Mutating an antibody Fv against a peptidyl-prolyl cis-trans isomerase

The target was a peptidyl-prolyl cis-trans isomerase: MSNELQVVDIQPGNGKEVVKGALITTQYNGFLEDGTKFDSSYDRGRPFQCVIGTGRVIKGWDQGLMGMKVGGKRKLFVPAHLAYGDRQIGAHIKPNSNLIFEIELLEVLTRDD

The starting Fv, with VH and VL each numbered sequentially, was: VH: QVQLVQSGAEVKKPGASVKVSCKASGYNFAENGINWMRQAPGQGLEWMGWISGVSLSPTYADKFQGRVTFTLDTSISTAYMELSRLRSDDTAVYYCAREPLKYGLFRLDYWGQGTLVTVSS VL: DVVMTQSPLSLPVTLGQPASISCRSSQSLVKKDSFSFYHWYLQKPGQSPQLLIYLISNRFSGVPDRFSGSGSGTDFTLKISRVEAEDVGVYYCMQLLADSVTFGQGTKLEIK

Modelled complex:
Amino acid sequence: MSNELQVVDIQPGNGKEVVKGALITTQYNGFLEDGTKFDSSYDRGRPFQCVIGTGRVIKGWDQGLMGMKVGGKRKLFVPAHLAYGDRQIGAHIKPNSNLIFEIELLEVLTRDD
Amino acid sequence: QVQLVQSGAEVKKPGASVKVSCKASGYNFAENGINWMRQAPGQGLEWMGWISGVSLSPTYADKFQGRVTFTLDTSISTAYMELSRLRSDDTAVYYCAREPLKYGLFRLDYWGQGTLVTVSS
Amino acid sequence: DVVMTQSPLSLPVTLGQPASISCRSSQSLVKKDSFSFYHWYLQKPGQSPQLLIYLISNRFSGVPDRFSGSGSGTDFTLKISRVEAEDVGVYYCMQLLADSVTFGQGTKLEIK
């Protein structure tokens, strides 16, 4: 479909903004294009926490979550080259898979927090 | 069991290069990073940089920019560190350490056994 | 550049007594937008470093509860409530800030 990252704000946030190097806390669902859920923080029963903008998540997250505000919900369509490229990841993510994420931002922490 | 096994000790002359391997097992290599540190004899730990198993992008500490290269071979779960234009003050034990990227909070939780690199004229 | 300063650099302790190691970061002079991570590592004689405490106060798996961490701002402390012989080694604090990692100089803990 698209070769570019697509970012859709489902709900704007009103809290602290995602900036490079921040520690963010999210809830998310990850889907293949056919609707198969391959990953979910909701299913594991705990939020996902990561440092954003530093290569610790796929490039689509590093780019697509920038500027998001706490309380927001965002949908990402991530083309394969901004996800896992031609790699096989687990049983579900085949080479050159585009991924879809529904992401809720719960918390942003920076140095002085 | 998470395990990182490094290649054996090396003796090099100034101006040469060295490539240290770090073979990982017991975890999903593609969801983790590898950090590289060194420790000169009698000295503390020094961070050299890291490479992400997710993005495959390396980050180098400023001191080593231009002399060090990090690579991954995901098919054999192995990380490599290559340091070029060696000097005698590059004599150190070199360590790889795993950084879990999901829920990791930048923990270096499992370390390789270390690889002694001796640079002597 | 961030500097991590540990105190003391040498810590002789009697078995069964408490020990305390301090660490201070110079981060107040740099980079406000990034989150700061503070961890503690132990390097026992002849061994690779091992993670003890991550994110200021969380014990890593298998670390005895006699180890605790605390701190805020730029000042952080590792405490051992009752030192045992197996606790001998060099303790390092570590900071990640803005994708740059700095270790403290190390504190050598010895039984006297």

All structures and binding outcomes came from computed models of the complex, and none was measured.

The first design combined S to I at VH position 55, F to Y at VL position 37 and L to N at VL position 97. Against the starting Fv, it likely lost heavily on binding. VH S55 had hydrogen-bonded to the backbone of target G55, VL F37 had rested against target L23 and V51, and VL L97 had grazed target R111. The variant could not be placed reliably, so no single mutation could be blamed. The starting Fv remained the working design.

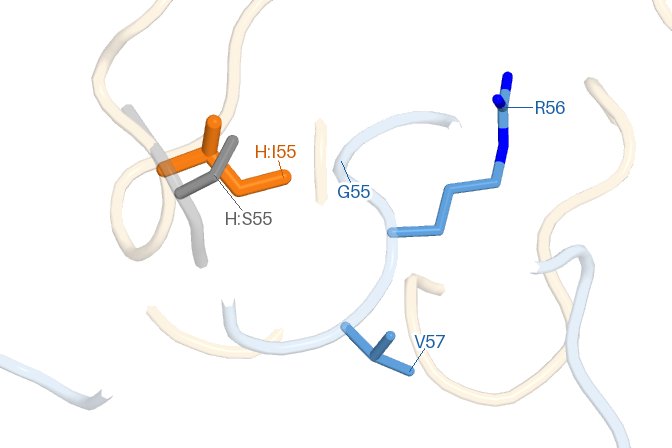
S to I at VH 55, overlaid on the earlier pose, with the old side chain gray, the new one orange and target G55, R56 and V57 blue. The close-ups each come from a single predicted structure, whose polar contacts are dashed; the discussion ignores those that don't recur across predictions.

The variant with L to Q at VH position 105 was predicted to bind about as well as the working design. This CDR-H3 leucine had only brushed target Q49, and glutamine found no lasting partner. Elsewhere, target R56 traded its salt bridge with VL D99 for a hydrogen bond to the VL A98 backbone, and VH F106 reached target L23. The mutation was not kept.

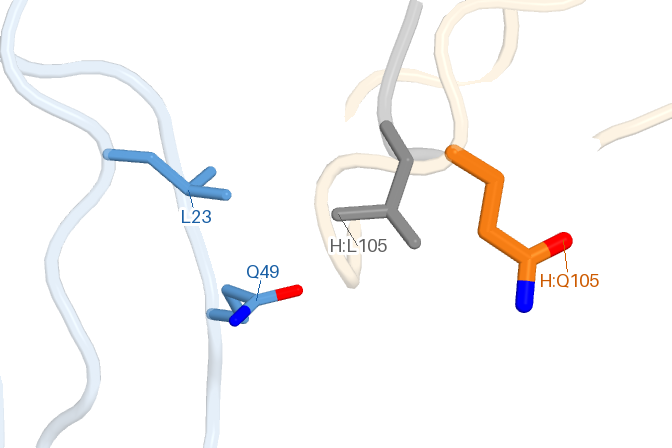
L to Q at VH 105, with target L23 and Q49.

In the model, F to Y at VL position 37, made alone, appeared to leave the Fv worse at binding. Both rings lay against target L23 and V51, so the contacts did not explain the loss. Possibly the added hydroxyl was costly to bury beside these nonpolar strand residues. Phenylalanine stayed.

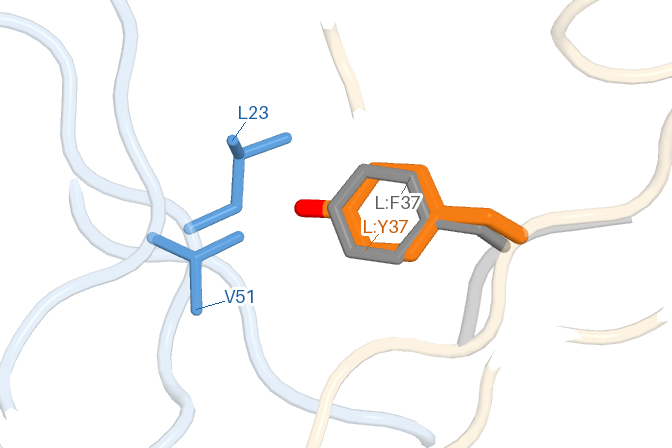
F to Y at VL 37, with target L23 and V51.

Carrying S to F at VH position 55 and D to L at VL position 99, the Fv was predicted to bind far worse than the working design. No dependable complex emerged. The mutations removed the hydroxyl that bonded to target G55 and the carboxylate that paired with target R56. Both designs with a bulky nonpolar residue at VH 55 had fared badly, suggesting a need for something small and polar, though neither isolated that position. Both mutations were dropped.

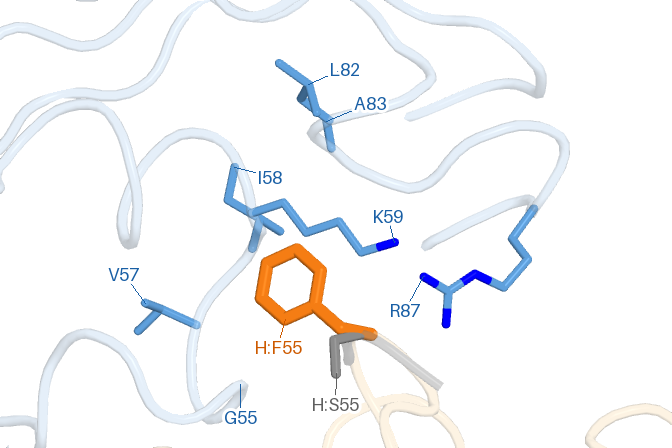
S to F at VH 55, overlaid on the earlier pose, with target G55, V57, K59 and R87.

The model suggested that L to P at VL position 29, together with L to M at VL position 96, enhanced recognition of the target. Proline brought a faint contact with target R111, while methionine, like leucine, only skimmed target R56. The clearer changes were nearby: VL K32 gained a backbone-to-backbone hydrogen bond with target R111, and the VL A98 backbone bonded to target R56 as the VL D99 salt bridge disappeared. Either mutation may have helped by reshaping the VL loops. This became the working design.

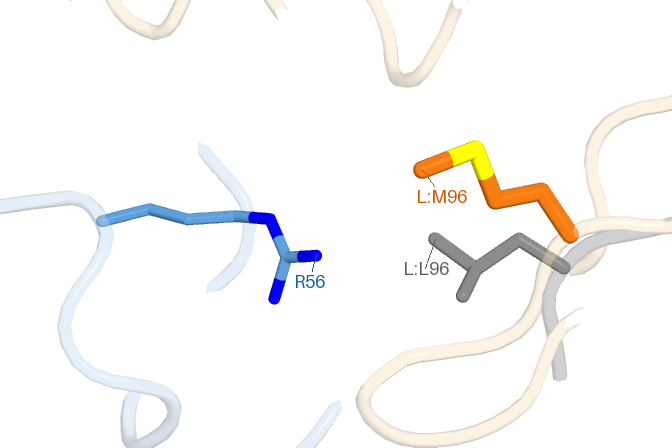
L to M at VL 96, with target R56.

Against the working design, D to W at VL position 33 likely lost on binding. Aspartate in this CDR-L1 position had sat against target V19, whereas tryptophan made only glancing contacts. VL K32 lost its hold on target R111, and target R56 returned from VL A98 to VL D99. The large ring seemed to undo the newly gained loop arrangement, and it was rejected.

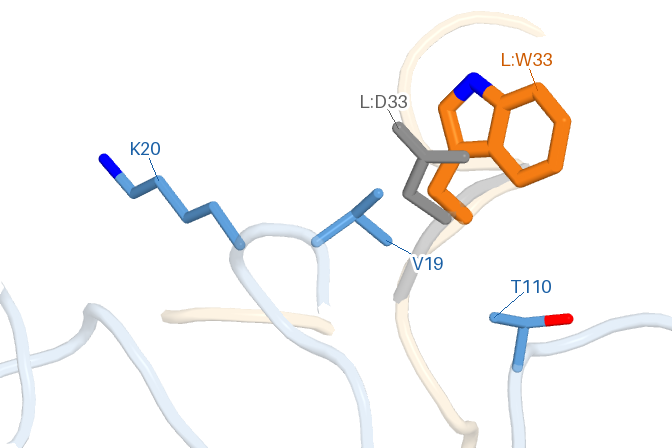
D to W at VL 33, with target V19, K20 and T110.

The variant with L to A at VH position 56 and F to W at VL position 35 was a much weaker predicted binder than the working design. Alanine scarcely reached target R87, against which leucine had packed, and neighbouring VH S55 lost its packing with target G55. Tryptophan kept the contacts of phenylalanine and added target D113. Looser CDR-H2 packing was a plausible cause, but a poor fit of the larger ring could not be excluded. Neither mutation was kept.

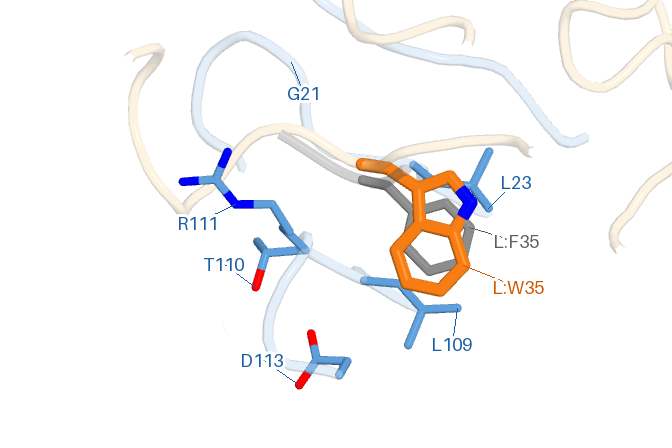
F to W at VL 35, with target G21, L23, L109, T110 and D113.

In the model, K to W at VH position 102, F to V at VH position 106 and F to T at VL position 35 appeared to leave the Fv far worse at binding. Tryptophan gave up the salt bridge to target D39, and valine no longer reached target V51. Threonine bonded to the backbone of target L109 but lost the ring's packing against target L23, L109 and T110, along with the backbone bond to target G21. Charge pairing and nonpolar contact were lost together, and the design was set aside.

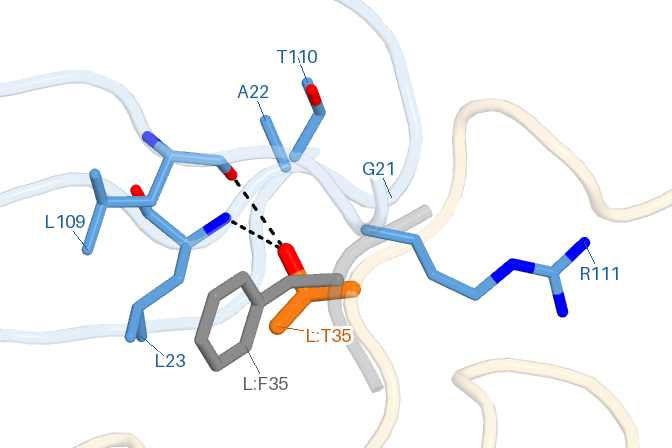
F to T at VL 35, with target G21, L23, L109 and T110.

Carrying Y to D at VH position 103, the Fv was expected to bind like the working design. Tyrosine had hydrogen-bonded to target R44 and lain against target R44, R46 and F48, while aspartate merely grazed target Q49. Those contacts may have been worth little, or a negative charge near the arginines may have offset their loss. Tyrosine was retained.

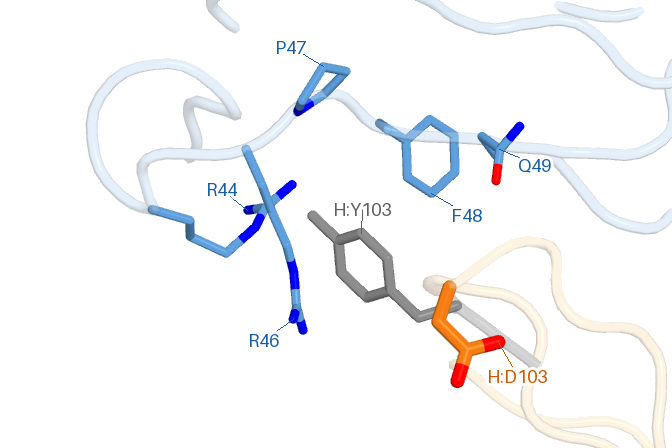
Y to D at VH 103, with target R44, R46, F48 and Q49.

The model suggested that combining L to A at VH position 56, E to D at VH position 99 and S to F at VL position 34 severely hindered recognition. The shorter acid still paired with target R56. Alanine, however, lost target R87, and VH S55 came away from target G55. Phenylalanine lay against target K20 and G21 but lacked the backbone bond that serine had made with target R111. Damage in either CDR-H2 or CDR-L1 could have been responsible, and none of these mutations went forward.

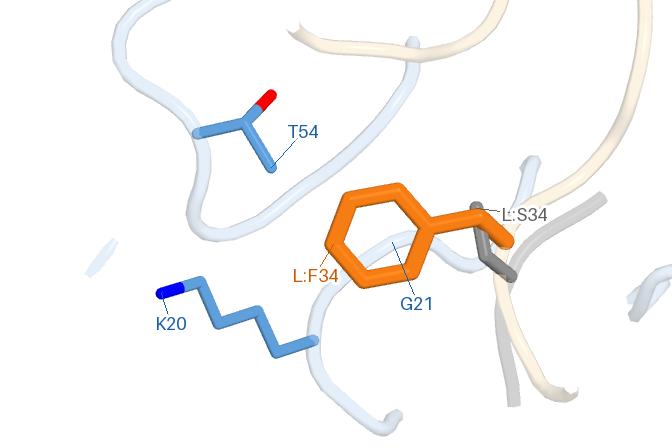
S to F at VL 34, with target K20, G21 and T54.

Against the working design, D to I at VL position 33 likely lost on binding by a wide margin. Isoleucine still met target V19, but VL K32 lost both its backbone bond and its packing with target R111, just as it had with tryptophan here. Aspartate therefore seemed to matter more for supporting the loop, or for its charge near that arginine, than for its direct contact. It stayed in place.

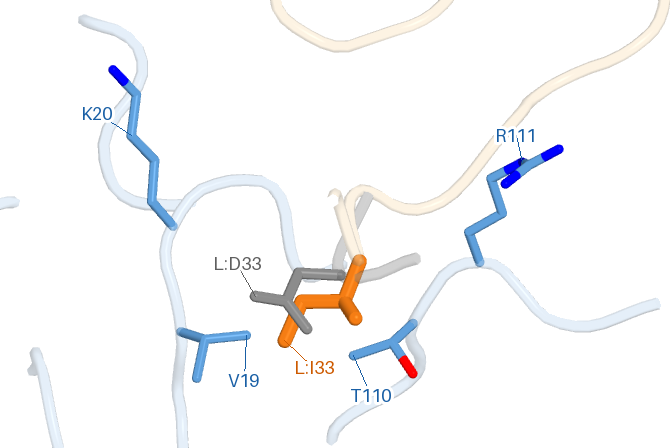
D to I at VL 33, with target V19, K20, T110 and R111.

The variant with S to W at VL position 34 was modelled as a weaker binder than the working design. Tryptophan bonded to the backbone of target K20 and spread across target K20, G21 and T54. Yet the backbone bonds from VL positions 32 and 34 to target R111 gave way to one from VL D33. The extra surface apparently did not repay this shift in backbone pairing, and serine was kept.

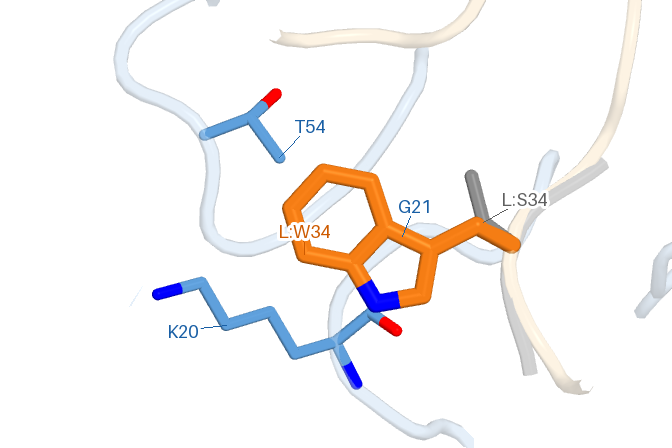
S to W at VL 34, with target K20, G21 and T54.

In the model, L to D at VH position 101 with F to Q at VL position 35 appeared to leave the Fv much worse at binding. Leucine had leaned on target R56, and phenylalanine had covered target L23, L109 and T110. With no reliable placement of the variant, the new contacts were unknown, though exchanging nonpolar packing for groups that prefer water was a likely cost. The pair was discarded.

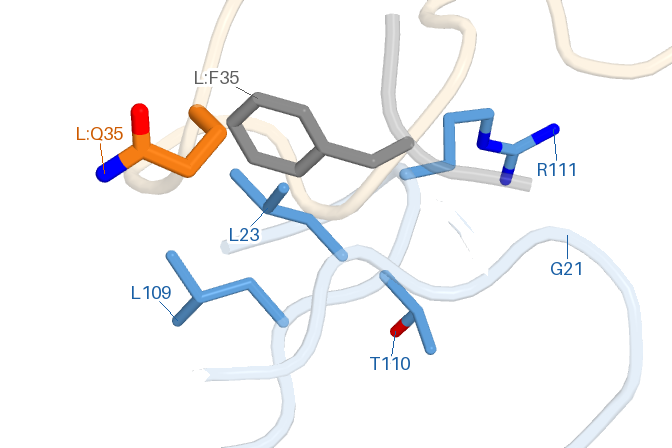
F to Q at VL 35, overlaid on the earlier pose, with target G21, L23, L109 and T110.

Carrying V to D at VH position 54, K to W at VL position 31 and D to I at VL position 33, the Fv was computed to bind far worse than the working design. Its position on the target was uncertain. Valine had nestled against target V57 and I58, an unpromising place for a charge, while lysine had only brushed target R111. The isoleucine had already been very harmful alone, so the other mutations could not be judged. The working design was unchanged.

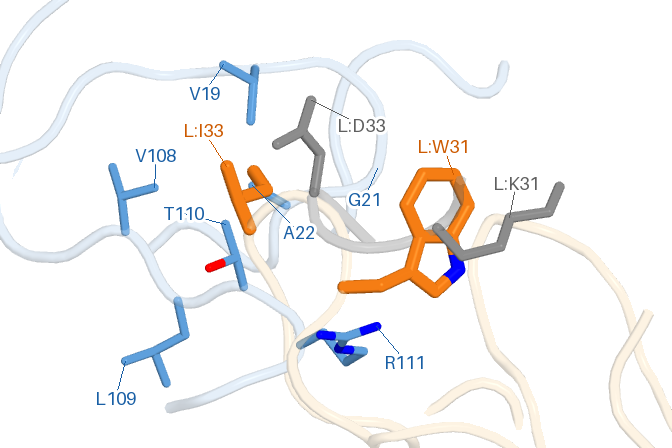
D to I at VL 33 and K to W at VL 31, overlaid on the earlier pose, with target V19, G21, T110 and R111.

The model suggested that V to A at VH position 54, S to T at VL position 28 and A to R at VL position 98 together greatly hindered recognition. VH A54 kept its backbone bond to target R87 and its contact with target V57, but fell short of target I58. VL T28 lost the backbone bond to target R111. VL R98 lost the packing with target T54 and the backbone bond to target R56, perhaps through repulsion between the arginines. Any of these losses could have contributed, and all three mutations were dropped.

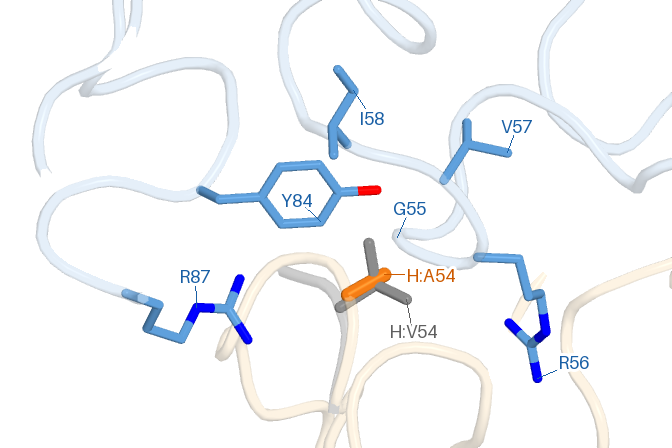
V to A at VH 54, with target V57, I58 and R87.

Against the working design, which by then carried VL P29 and M96, a repeat of L to Q at VH position 105 likely won on binding. Glutamine again made no steady contact where leucine had grazed target Q49, and VH Y103 lost its packing with target R46 and F48, so the contacts did not explain the gain. The earlier tie suggested that the effect depended on the surrounding sequence. This became the working design.

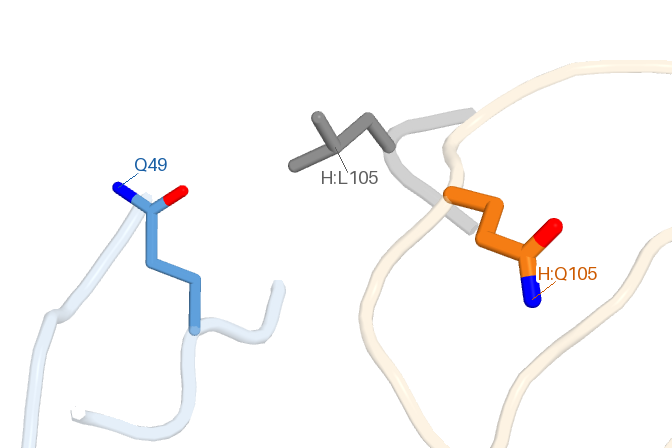
L to Q at VH 105, with target Q49.

The variant with N to T at VH position 28, S to T at VL position 36 and L to S at VL position 97 was a stronger predicted binder than the working design. VH position 28 stayed clear of the target, VL T36 gained a light touch on target R111, and VL S97 skimmed target R56 as leucine had. VH K102 also came close to the like charge of target R44, hardly an obvious benefit. The gain may have been indirect and could not be assigned to one mutation. All three were carried forward.

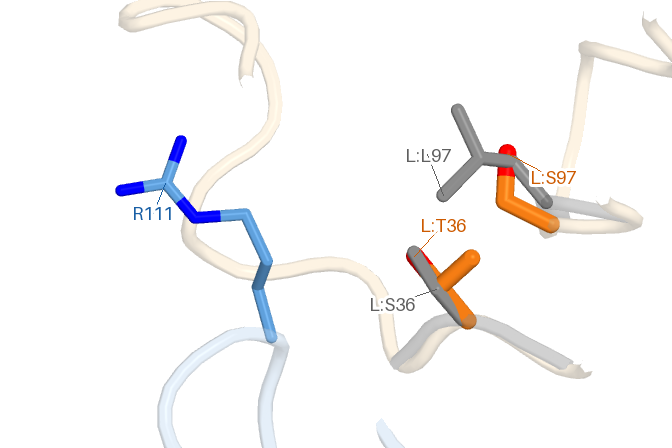
L to S at VL 97 and S to T at VL 36, with target R111.

That design was the best overall, with a confidently modelled interface and far better predicted binding than the start. It carried VH T28 and Q105 and VL P29, T36, M96 and S97, and its sequence was: VH: QVQLVQSGAEVKKPGASVKVSCKASGYTFAENGINWMRQAPGQGLEWMGWISGVSLSPTYADKFQGRVTFTLDTSISTAYMELSRLRSDDTAVYYCAREPLKYGQFRLDYWGQGTLVTVSS VL: DVVMTQSPLSLPVTLGQPASISCRSSQSPVKKDSFTFYHWYLQKPGQSPQLLIYLISNRFSGVPDRFSGSGSGTDFTLKISRVEAEDVGVYYCMQMSADSVTFGQGTKLEIK

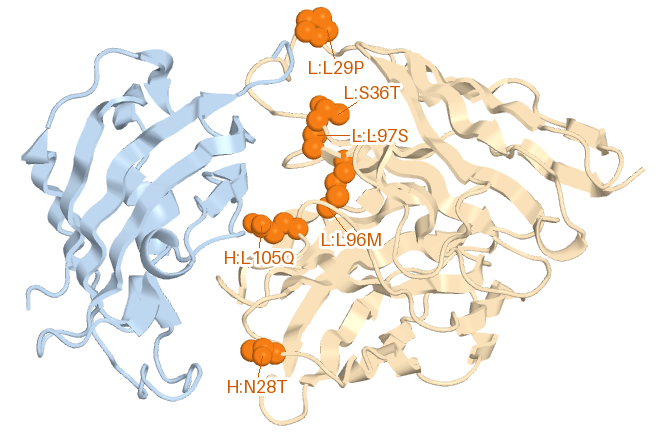
The whole final complex, with the target pale blue, the Fv pale orange and the side chains that differ from the start as orange spheres.

Taken together, the predictions favored preserving the central contacts and mutating around them. In VL, they favored phenylalanines at 35 and 37 over the nonpolar surface of target L23, V51 and L109. They also favored aspartate at VL 33 and a small serine at VL 34, in a loop whose backbone held target R111 through VL S28, K32 and S34.

In VH, the favored design placed small polar S52 and S55 against the backbone of target G55, nonpolar V54 against target V57 and I58, and L56 along target R87. Target R56 was surrounded by acidic VH E99, nonpolar VH W50 and L101, and the VL A98 backbone. Basic VH K102 paired with target D39, aromatic VH F106 covered target L23 and V51, and polar VH Q105 bonded to the backbone of target Q49 in the final model. Most of these VH preferences rested on contacts or combined mutations, while VH 103 tolerated aspartate as a lone change.

The predictions argued most directly against bulky nonpolar residues at VL 33 or 34 and an added hydroxyl at VL 37, and less directly against shrinking the packing residues or making them polar. They favored changes at the edge of the interface that left the backbone hydrogen bonds to target G55 and R111 intact.